Target, a bacterial DUF4440 domain-containing protein: MKKILYIPLLFLMCSACAQEKGAKKTIQTQQLTKNNMDLTKLNETVRKAFEAWQNGNAQAFTSFFTEDAKLYDDGNPRDFKKFVKDACGHEKFTSIDKVEDEGKAIYGQFHTESWGDFKTYFKFKLNTEGKFDTLEIGQAN

Starting design, a 75-residue minibinder: MIITVYISAEEYELGEDEYLVRFKARLEKDGKLIYYYEEENVVPYPSSPYMYLRHKIRQYIKENYPGYEVKFIEE

The two are predicted to dock like this:
């Protein structure tokens, strides 16, 4: 039997508002929520790129990458510049579950303004010049 | 035990900050169609549509076919 899964337009508008309210309570609440995003285990360059992403600073984020940087989404090639243009400032981590690959792989809860929240990874690949030549993204468990 | 899922996410610009995104997924087990999924949404920016689609299909498989691994193939 065919089953069609619908996501109503209402969900789209409501989830963005609800998620933002939960993240911005107080300075002390922000300190506690910052513990969900422990950045001390990140590679130093990755941390700077991650902070640029979290702040919606597409130009700064892109500056850490080579001009011909590759993007893979669950192993499928994507346009890196289009991804940054479309997603930076509209999608971000709200918590970090774990960090792997010597601080270059980030797994956590990820908020998207259009689609809601789900577990996501960002994996950065450094070249020998200290720039990222590859970003891998996809779903985490 | 693997379910293979053939997916697509197509976007169409309708206007400024208005995109139609059309999602399709065809689930196959042992070479046979077991489920077909379609969805359309209008959103202000269509960032990361494939991550969303894979998330929804993984939830469906976890609930209806526990213990199966999922392999996604883009069409």
């Amino acid at each position: 039997m065919k089953k069609i899964l619908y996501i109503p337009l209402l969900f789209l508008m409501c989830s963005a508002c609800a998620q933002e309210k939960g993240a911005k309570k107080t300075i002390q609440t922000q300190q506690l929520t910052k513990n969900n995003m422990d950045l001390t285990k990140l590679n130093e360059t990755v941390r700077k790129a991650f902070e640029a992403w979290q702040n919606g600073n597409a130009q700064a984020f892109t500056s850490f990458f080579t001009e011909d940087a590759k993007l893979y989404d669950d192993g499928n090639p994507r346009d890196f510049k289009k991804f940054v243009k479309d997603a930076c400032g509209h999608e971000k981590f709200t918590s970090i579950d774990k960090v792997e690959d010597e601080g270059k792989a980030i797994y956590g809860q990820f908020h998207t303004e259009s689609w809601g929240d789900f577990k996501t990874y960002f994996k950065f690949k450094l070249n020998t010049e200290g720039k990222f030549d590859t970003l891998e993204i996809g779903q985490a468990n | 035990m693997i379910i293979t899922v053939y997916i697509s996410a197509e976007e169409y610009e309708l206007g400024e900050d208005e995109y139609l995104v059309r999602f399709k997924a065809r689930l196959e087990k042992d070479g046979k169609l077991i489920y077909y999924y379609e969805e359309e949404n209008v959103v202000p920016y269509p960032s990361s549509p494939y991550m969303y689609l894979r998330h929804k299909i993984r939830q469906y498989i976890k609930e209806n076919y526990p213990g199966y691994e999922v392999k996604f193939i883009e069409e």

The target site combined aromatic and aliphatic side chains (Trp115, Phe118, Ile137) with charged and polar ones (Asp73, Asp74, Asn76, Arg78, Lys82, Asp86, His90, Glu91). The binder met it with its four strands, its first helix and the loop leading into that helix. All structures and binding effects described here came from computational prediction, not from experiment. Each mutant was compared with the parent sequence, meaning the best design at that point.

## Mutant 1: N41Q and S48H

Following N41Q and S48H, the binder was predicted to bind about as strongly as before. Gln41, in the third strand, lay against target Trp115 as Asn41 had. In the loop, His48 kept the serine's hydrogen bond to target Glu91 and also reached Phe83 and Ile137. The added contacts brought no net benefit, and the parent was retained.

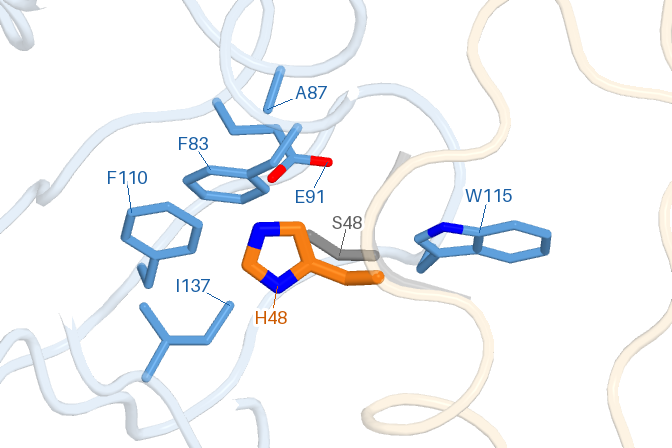
S48H near target Phe83, Glu91 and Ile137, with the old side chain gray, the new one orange and target residues blue. The close-ups each come from a single predicted structure, whose polar contacts are dashed; the discussion ignores those that don't recur across predictions.

## Mutant 2: V21W and H55L

The V21W/H55L mutant was expected to keep roughly the parent's affinity. Trp21, in the second strand, still touched target Trp115, and Leu55, in the helix, still touched Phe118, suggesting that neither contact demanded one particular side chain. The binder's loop exchanged some contacts, with Tyr45 losing its hydrogen bond to target Ser114 and forming one to Glu91. Neither replacement was kept.

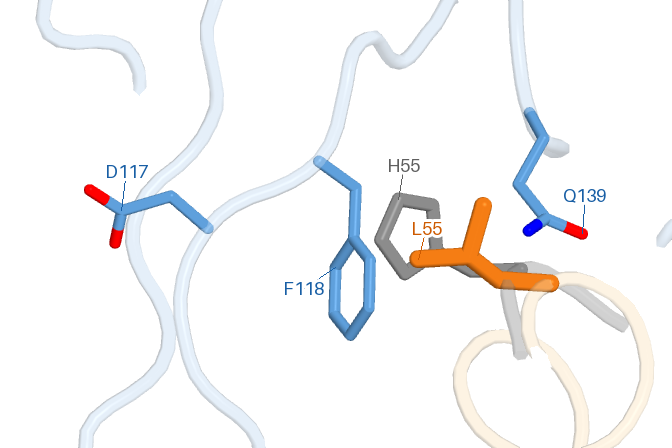
H55L beside target Asp117, Phe118 and Gln139.

## Mutant 3: E11M and Y45W

Against the parent sequence, E11M with Y45W was modelled as about equivalent. Met11, in the first strand, gave up the glutamate's salt bridge to target Lys82. Trp45 preserved the loop's contact with target His90 and backbone hydrogen bond to Ser114, and added a hydrogen bond to the Asp86 backbone. Either the salt bridge mattered little or the new contacts offset its loss. The parent was unchanged.

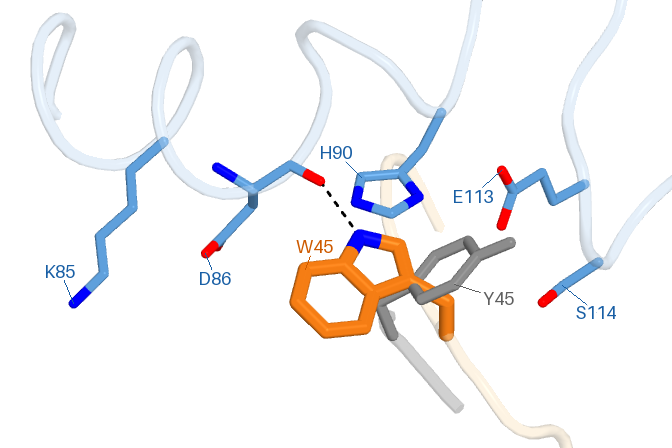
Y45W with target Asp86, His90 and Ser114.

## Mutant 4: S47K

After S47K, predicted binding was much weaker. Ser47 had nestled against target Asp86 and Ala87, with a hydrogen bond to Glu91 and a backbone hydrogen bond to Trp115. Lys47 only grazed this region, and the binder moved on the target. Although the neighboring acids might seem to suit lysine, its long side chain probably did not fit. It was discarded.

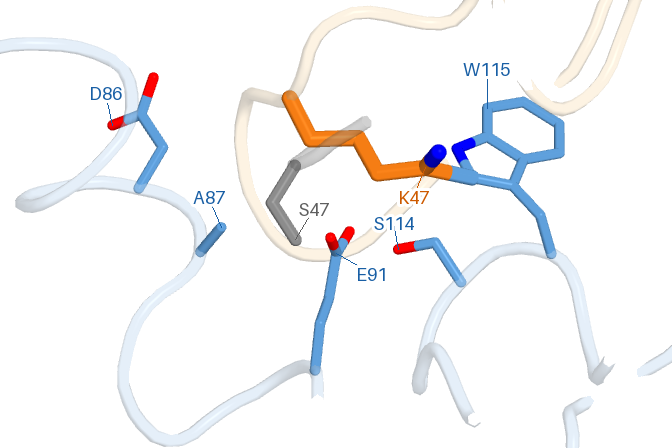
S47K near target Asp86, Ala87, Glu91 and Trp115.

## Mutant 5: Y36W and E74R

The Y36W/E74R mutant was predicted to lose much of its affinity, and no reliable binding arrangement emerged. Tyr36, in the third strand, had only brushed target Lys2. Glu74, in the fourth, had formed a hydrogen bond with target Asn76 and a salt bridge with Arg78. Reversing that charge was the likelier cause, though the two replacements were not separated. Both were dropped.

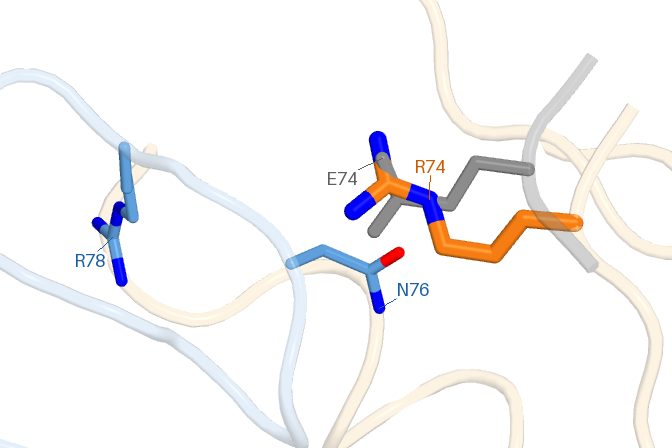
E74R with target Asn76 and Arg78.

## Mutant 6: F23L and R54M

Relative to the parent, F23L with R54M was computed to bind far more weakly, and the complex could not be modelled with confidence. Phe23, in the second strand, had rested on target Trp115, while Arg54, in the helix, had formed salt bridges with target Asp73 and Asp74. Leucine offers less surface than phenylalanine and methionine has no charge, so either could have contributed. The parent stood.

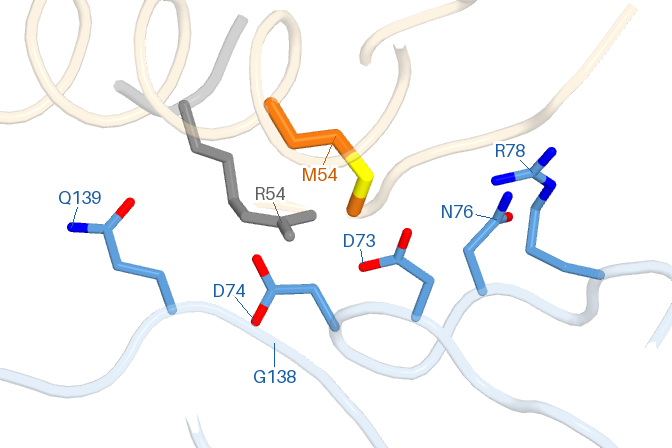
R54M near target Asp73, Asp74 and Arg78.

## Mutant 7: M51L and E74R

Following M51L and E74R, the binder was expected to bind much more weakly. In the helix, Met51 had contacted target Phe118, Ile137 and Gly138. In the displaced complex, Leu51 touched Phe110, Phe118 and Gln139 instead. Arg74 still touched target Asn76 but made neither the hydrogen bond nor the salt bridge, and binder Tyr50 left target Arg78. A second loss involving E74R pointed toward the charge reversal without clearing leucine, and neither was kept.

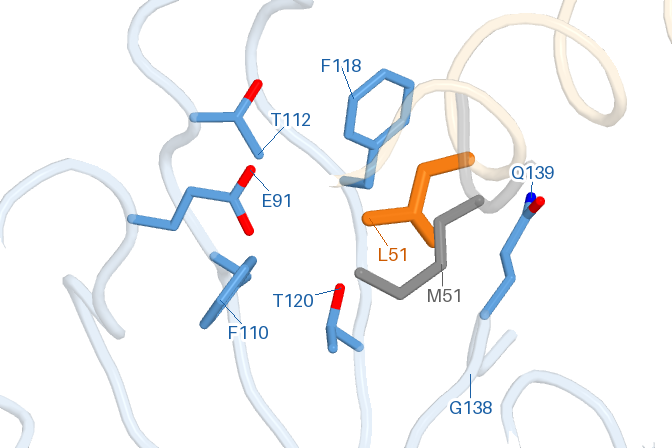
M51L among target Phe110, Phe118, Gly138 and Gln139.

## Mutant 8: R54N

The R54N mutant was predicted to lose affinity sharply. Asn54 made a hydrogen bond to target Asp74 in place of the salt bridges to Asp73 and Asp74. The binder repositioned, and its Glu74 lost contact with target Asn76. A new salt bridge from binder Arg58 to target Asp74 did not compensate. This isolated replacement implied that the acidic pair favored a long, positive side chain at position 54, and arginine was retained.

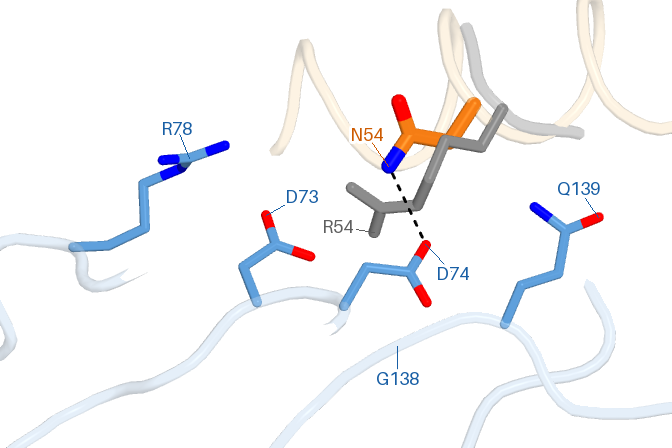
R54N facing target Asp73 and Asp74.

## Mutant 9: V43E and R54H

Compared with the parent, V43E with R54H was far weaker in predicted binding and gave no dependable model of the complex. Val43, in the third strand, had lain against target Ser114 and Trp115, where a carboxylate would probably be a poor substitute. Histidine, shorter than arginine and mostly neutral, was unlikely to sustain the salt bridges from position 54. Their shares of the loss were unresolved, and both were rejected.

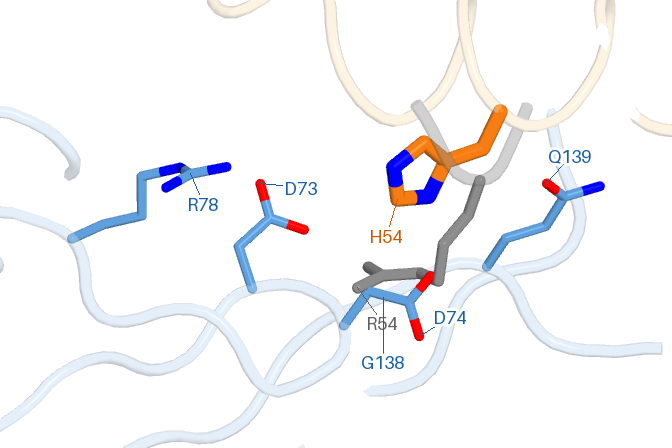
R54H near target Asp73, Asp74 and Arg78.

## Mutant 10: Y45S and H55Q

With Y45S and H55Q, modelled binding remained about as strong as before. Ser45 kept the contact with target His90 and the backbone hydrogen bond to Ser114, and added a hydrogen bond to the Asp86 backbone. Gln55 still met target Phe118. Neither binder position appeared to need a ring, but the parent was not replaced.

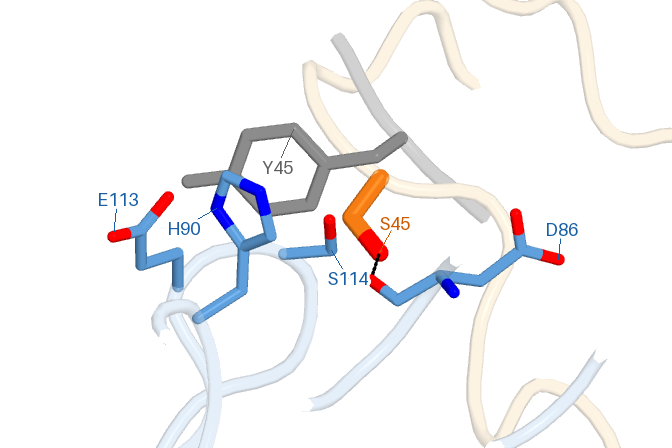
Y45S with target Asp86, His90 and Ser114.

## Mutant 11: Y52D

The Y52D mutant was expected to suffer a large loss of affinity, and its placement on the target was uncertain. Tyr52, in the helix, had leaned on target Trp115. Aspartate removed that aromatic surface and introduced a charge that is costly to bury, which plausibly explained the result. Tyrosine was kept.

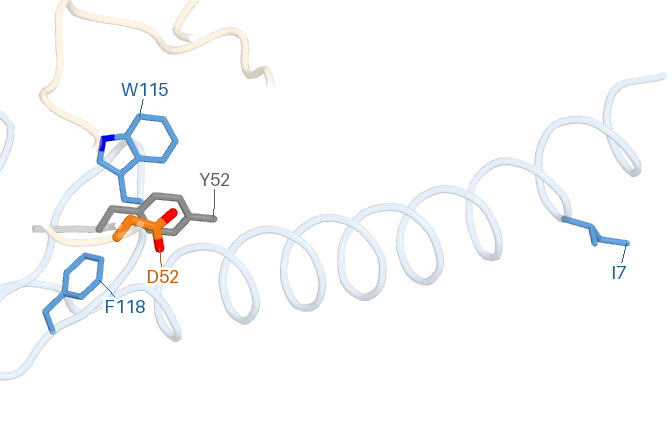
Y52D near target Trp115 and Phe118.

## Mutant 12: Y37K and S48Y

Against the parent, Y37K with S48Y was predicted to be weaker. Lys37, in the third strand, lost the tyrosine's contact with target Leu5. Tyr48 lost the hydrogen bond to target Glu91 and only skimmed Lys82, while binder Ser47 lost its contacts with Asp86, Ala87 and Trp115. Since histidine had been tolerated at position 48, tyrosine may have exceeded the available room, although Y37K could also have contributed. Neither was carried forward.

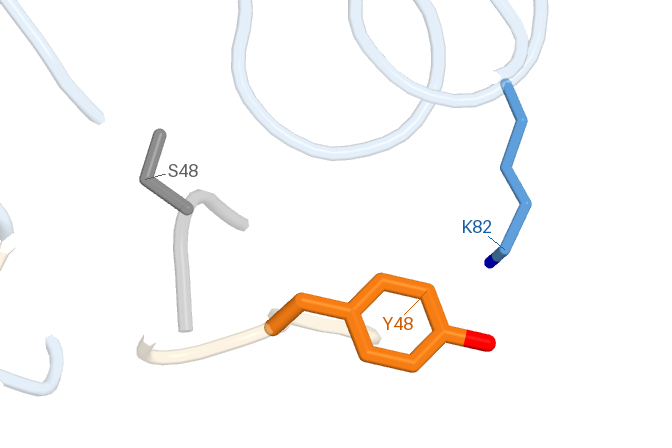
S48Y near target Lys82, with the old binder overlaid on the new arrangement.

## Mutant 13: N41F and S47A

Following N41F and S47A, the binder was predicted to bind more strongly. Phe41 presented a nonpolar ring to target Trp115 in place of a polar amide. Ala47 gave up the hydrogen bond to target Glu91 but kept the contacts with Asp86 and Ala87 and the backbone hydrogen bond to Trp115. Small size thus seemed more important there than a hydroxyl. The gain could not be assigned to either replacement alone, and both entered the new parent sequence.

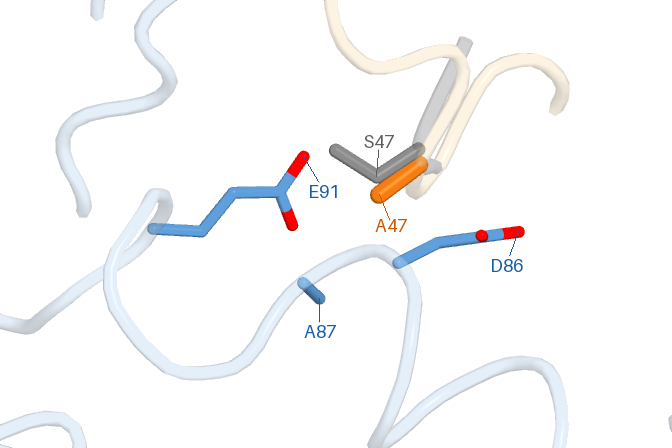
S47A beside target Asp86, Ala87 and Glu91.

## Mutant 14: P49M

The P49M mutant was computed to gain affinity. At the start of the helix, Met49 made only marginal contact with target Trp115, as proline had, while binder Tyr52 gained a contact with target Phe118. Removing proline may have let the helix settle differently, but that same contact had appeared in mutant 1 without benefit, so the contacts did not fully explain the gain. This mutant became the parent.

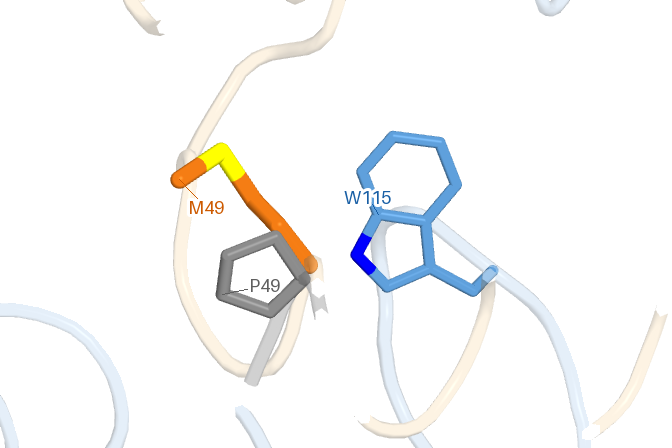
P49M beside target Trp115.

## Mutant 15: Y45Q

Relative to the updated parent, Y45Q was about equivalent in predicted binding. Gln45 lost a hydrogen bond that Tyr45 made to target His90 in this background, but still touched that residue and kept the backbone hydrogen bond to Ser114. As with tryptophan and serine, side-chain identity seemed to matter little here. Tyr45 was retained.

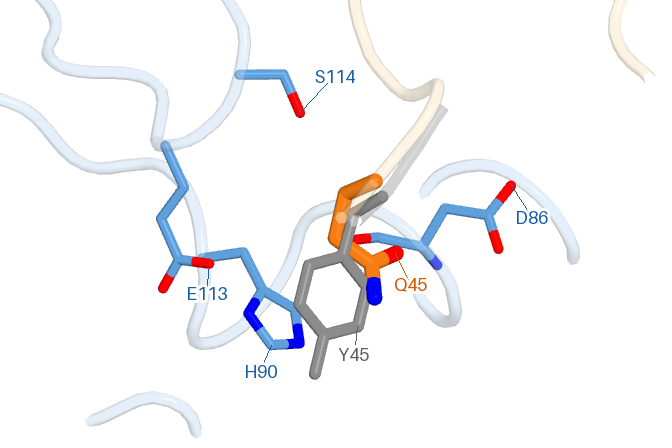
Y45Q with target His90 and Ser114.

## Mutant 16: F41I

After F41I, the binder was expected to bind about as strongly as before. Ile41 maintained the contact with target Trp115, although binder Pro46 no longer touched target Asp86. An aliphatic side chain evidently served as well as an aromatic one at position 41. The parent kept Phe41.

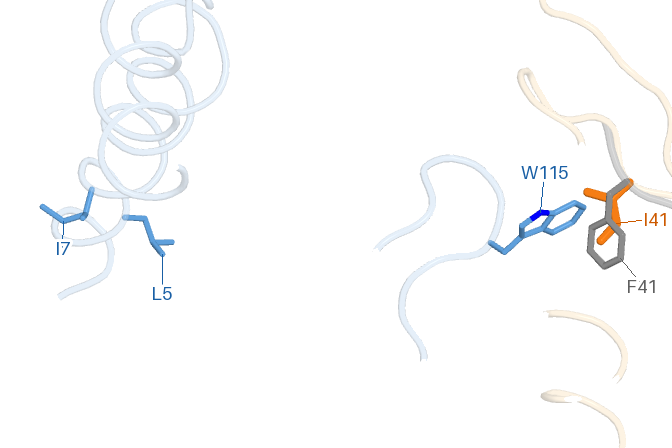
F41I near target Leu5, Ile7 and Trp115.

## Mutant 17: E38Q and V43N

The E38Q/V43N mutant was predicted to lose affinity. Position 38, in the third strand, made no consistent contact in either form. Asn43 lost the valine's contacts with target Ser114 and Trp115, binder Val21 also left Trp115, and the salt bridge from binder Glu11 to target Lys82 disappeared. The polar replacement at 43 was the more plausible cause, though it was not tested alone. Both were discarded.

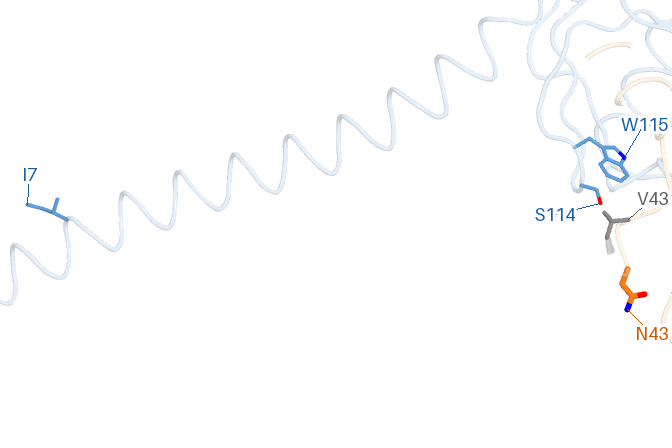
V43N near target Ser114 and Trp115.

## Mutant 18: Y52I and H55Y

Compared with the parent, Y52I with H55Y was modelled as weaker. Ile52 still touched target Trp115 and Phe118, though with a smaller side chain. Tyr55 left Phe118 for target Gln139, making a backbone hydrogen bond there, and binder Met51 lost its contact with Ile137. Poorer coverage of the hydrophobic surface may have been responsible, but neither replacement could be singled out. Neither was adopted.

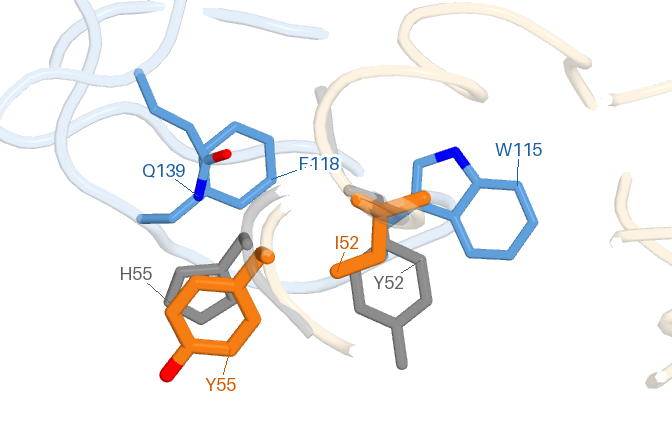
Y52I and H55Y with target Trp115, Phe118 and Gln139.

## Final design

The best design was mutant 14, carrying N41F, S47A and P49M. Its interface was modelled with confidence, and its predicted binding was far stronger than that of the starting design.

Final sequence: MIITVYISAEEYELGEDEYLVRFKARLEKDGKLIYYYEEEFVVPYPASMYMYLRHKIRQYIKENYPGYEVKFIEE

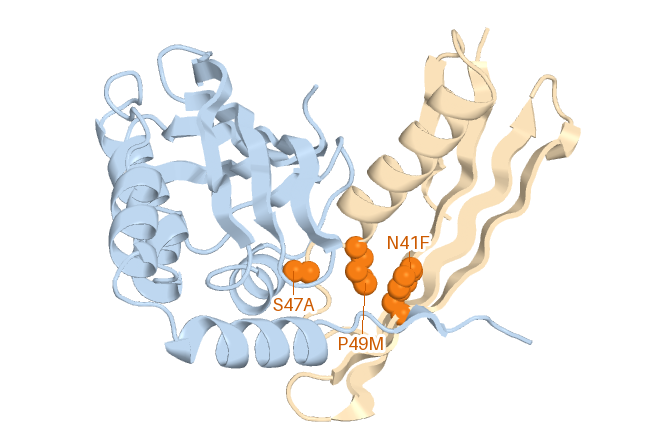
The final complex, with the target pale blue, the binder pale orange and the side chains that differ from the start as orange spheres.

## What the predictions favored

The predictions favored hydrophobic cover for target Trp115, supplied by binder Val21, Phe23, Val43, Tyr52 and either phenylalanine or isoleucine at 41. Met51 and Tyr52 extended this cover to target Phe118. Methionine was preferred to proline at 49, for reasons that remained unclear. Aspartate at 52 was strongly disfavored, and polar or charged residues at 43 appeared unsuitable, though these were tested only in pairs.

On the charged part of the site, the models favored binder Arg54 opposite target Asp73 and Asp74. They probably also favored binder Glu74 opposite target Asn76 and Arg78. Every mutant that removed the arginine or reversed the glutamate's charge lost heavily in predicted binding.

In the loop, position 47 suited a small residue, alanine or serine, against target Asp86 and Ala87. Position 48 accepted serine or histidine as a hydrogen-bond partner for target Glu91. Position 45 was permissive, and position 55 tolerated leucine or glutamine beside target Phe118. The predictions argued against lysine at 47 and, more tentatively, tyrosine at 48 or 55.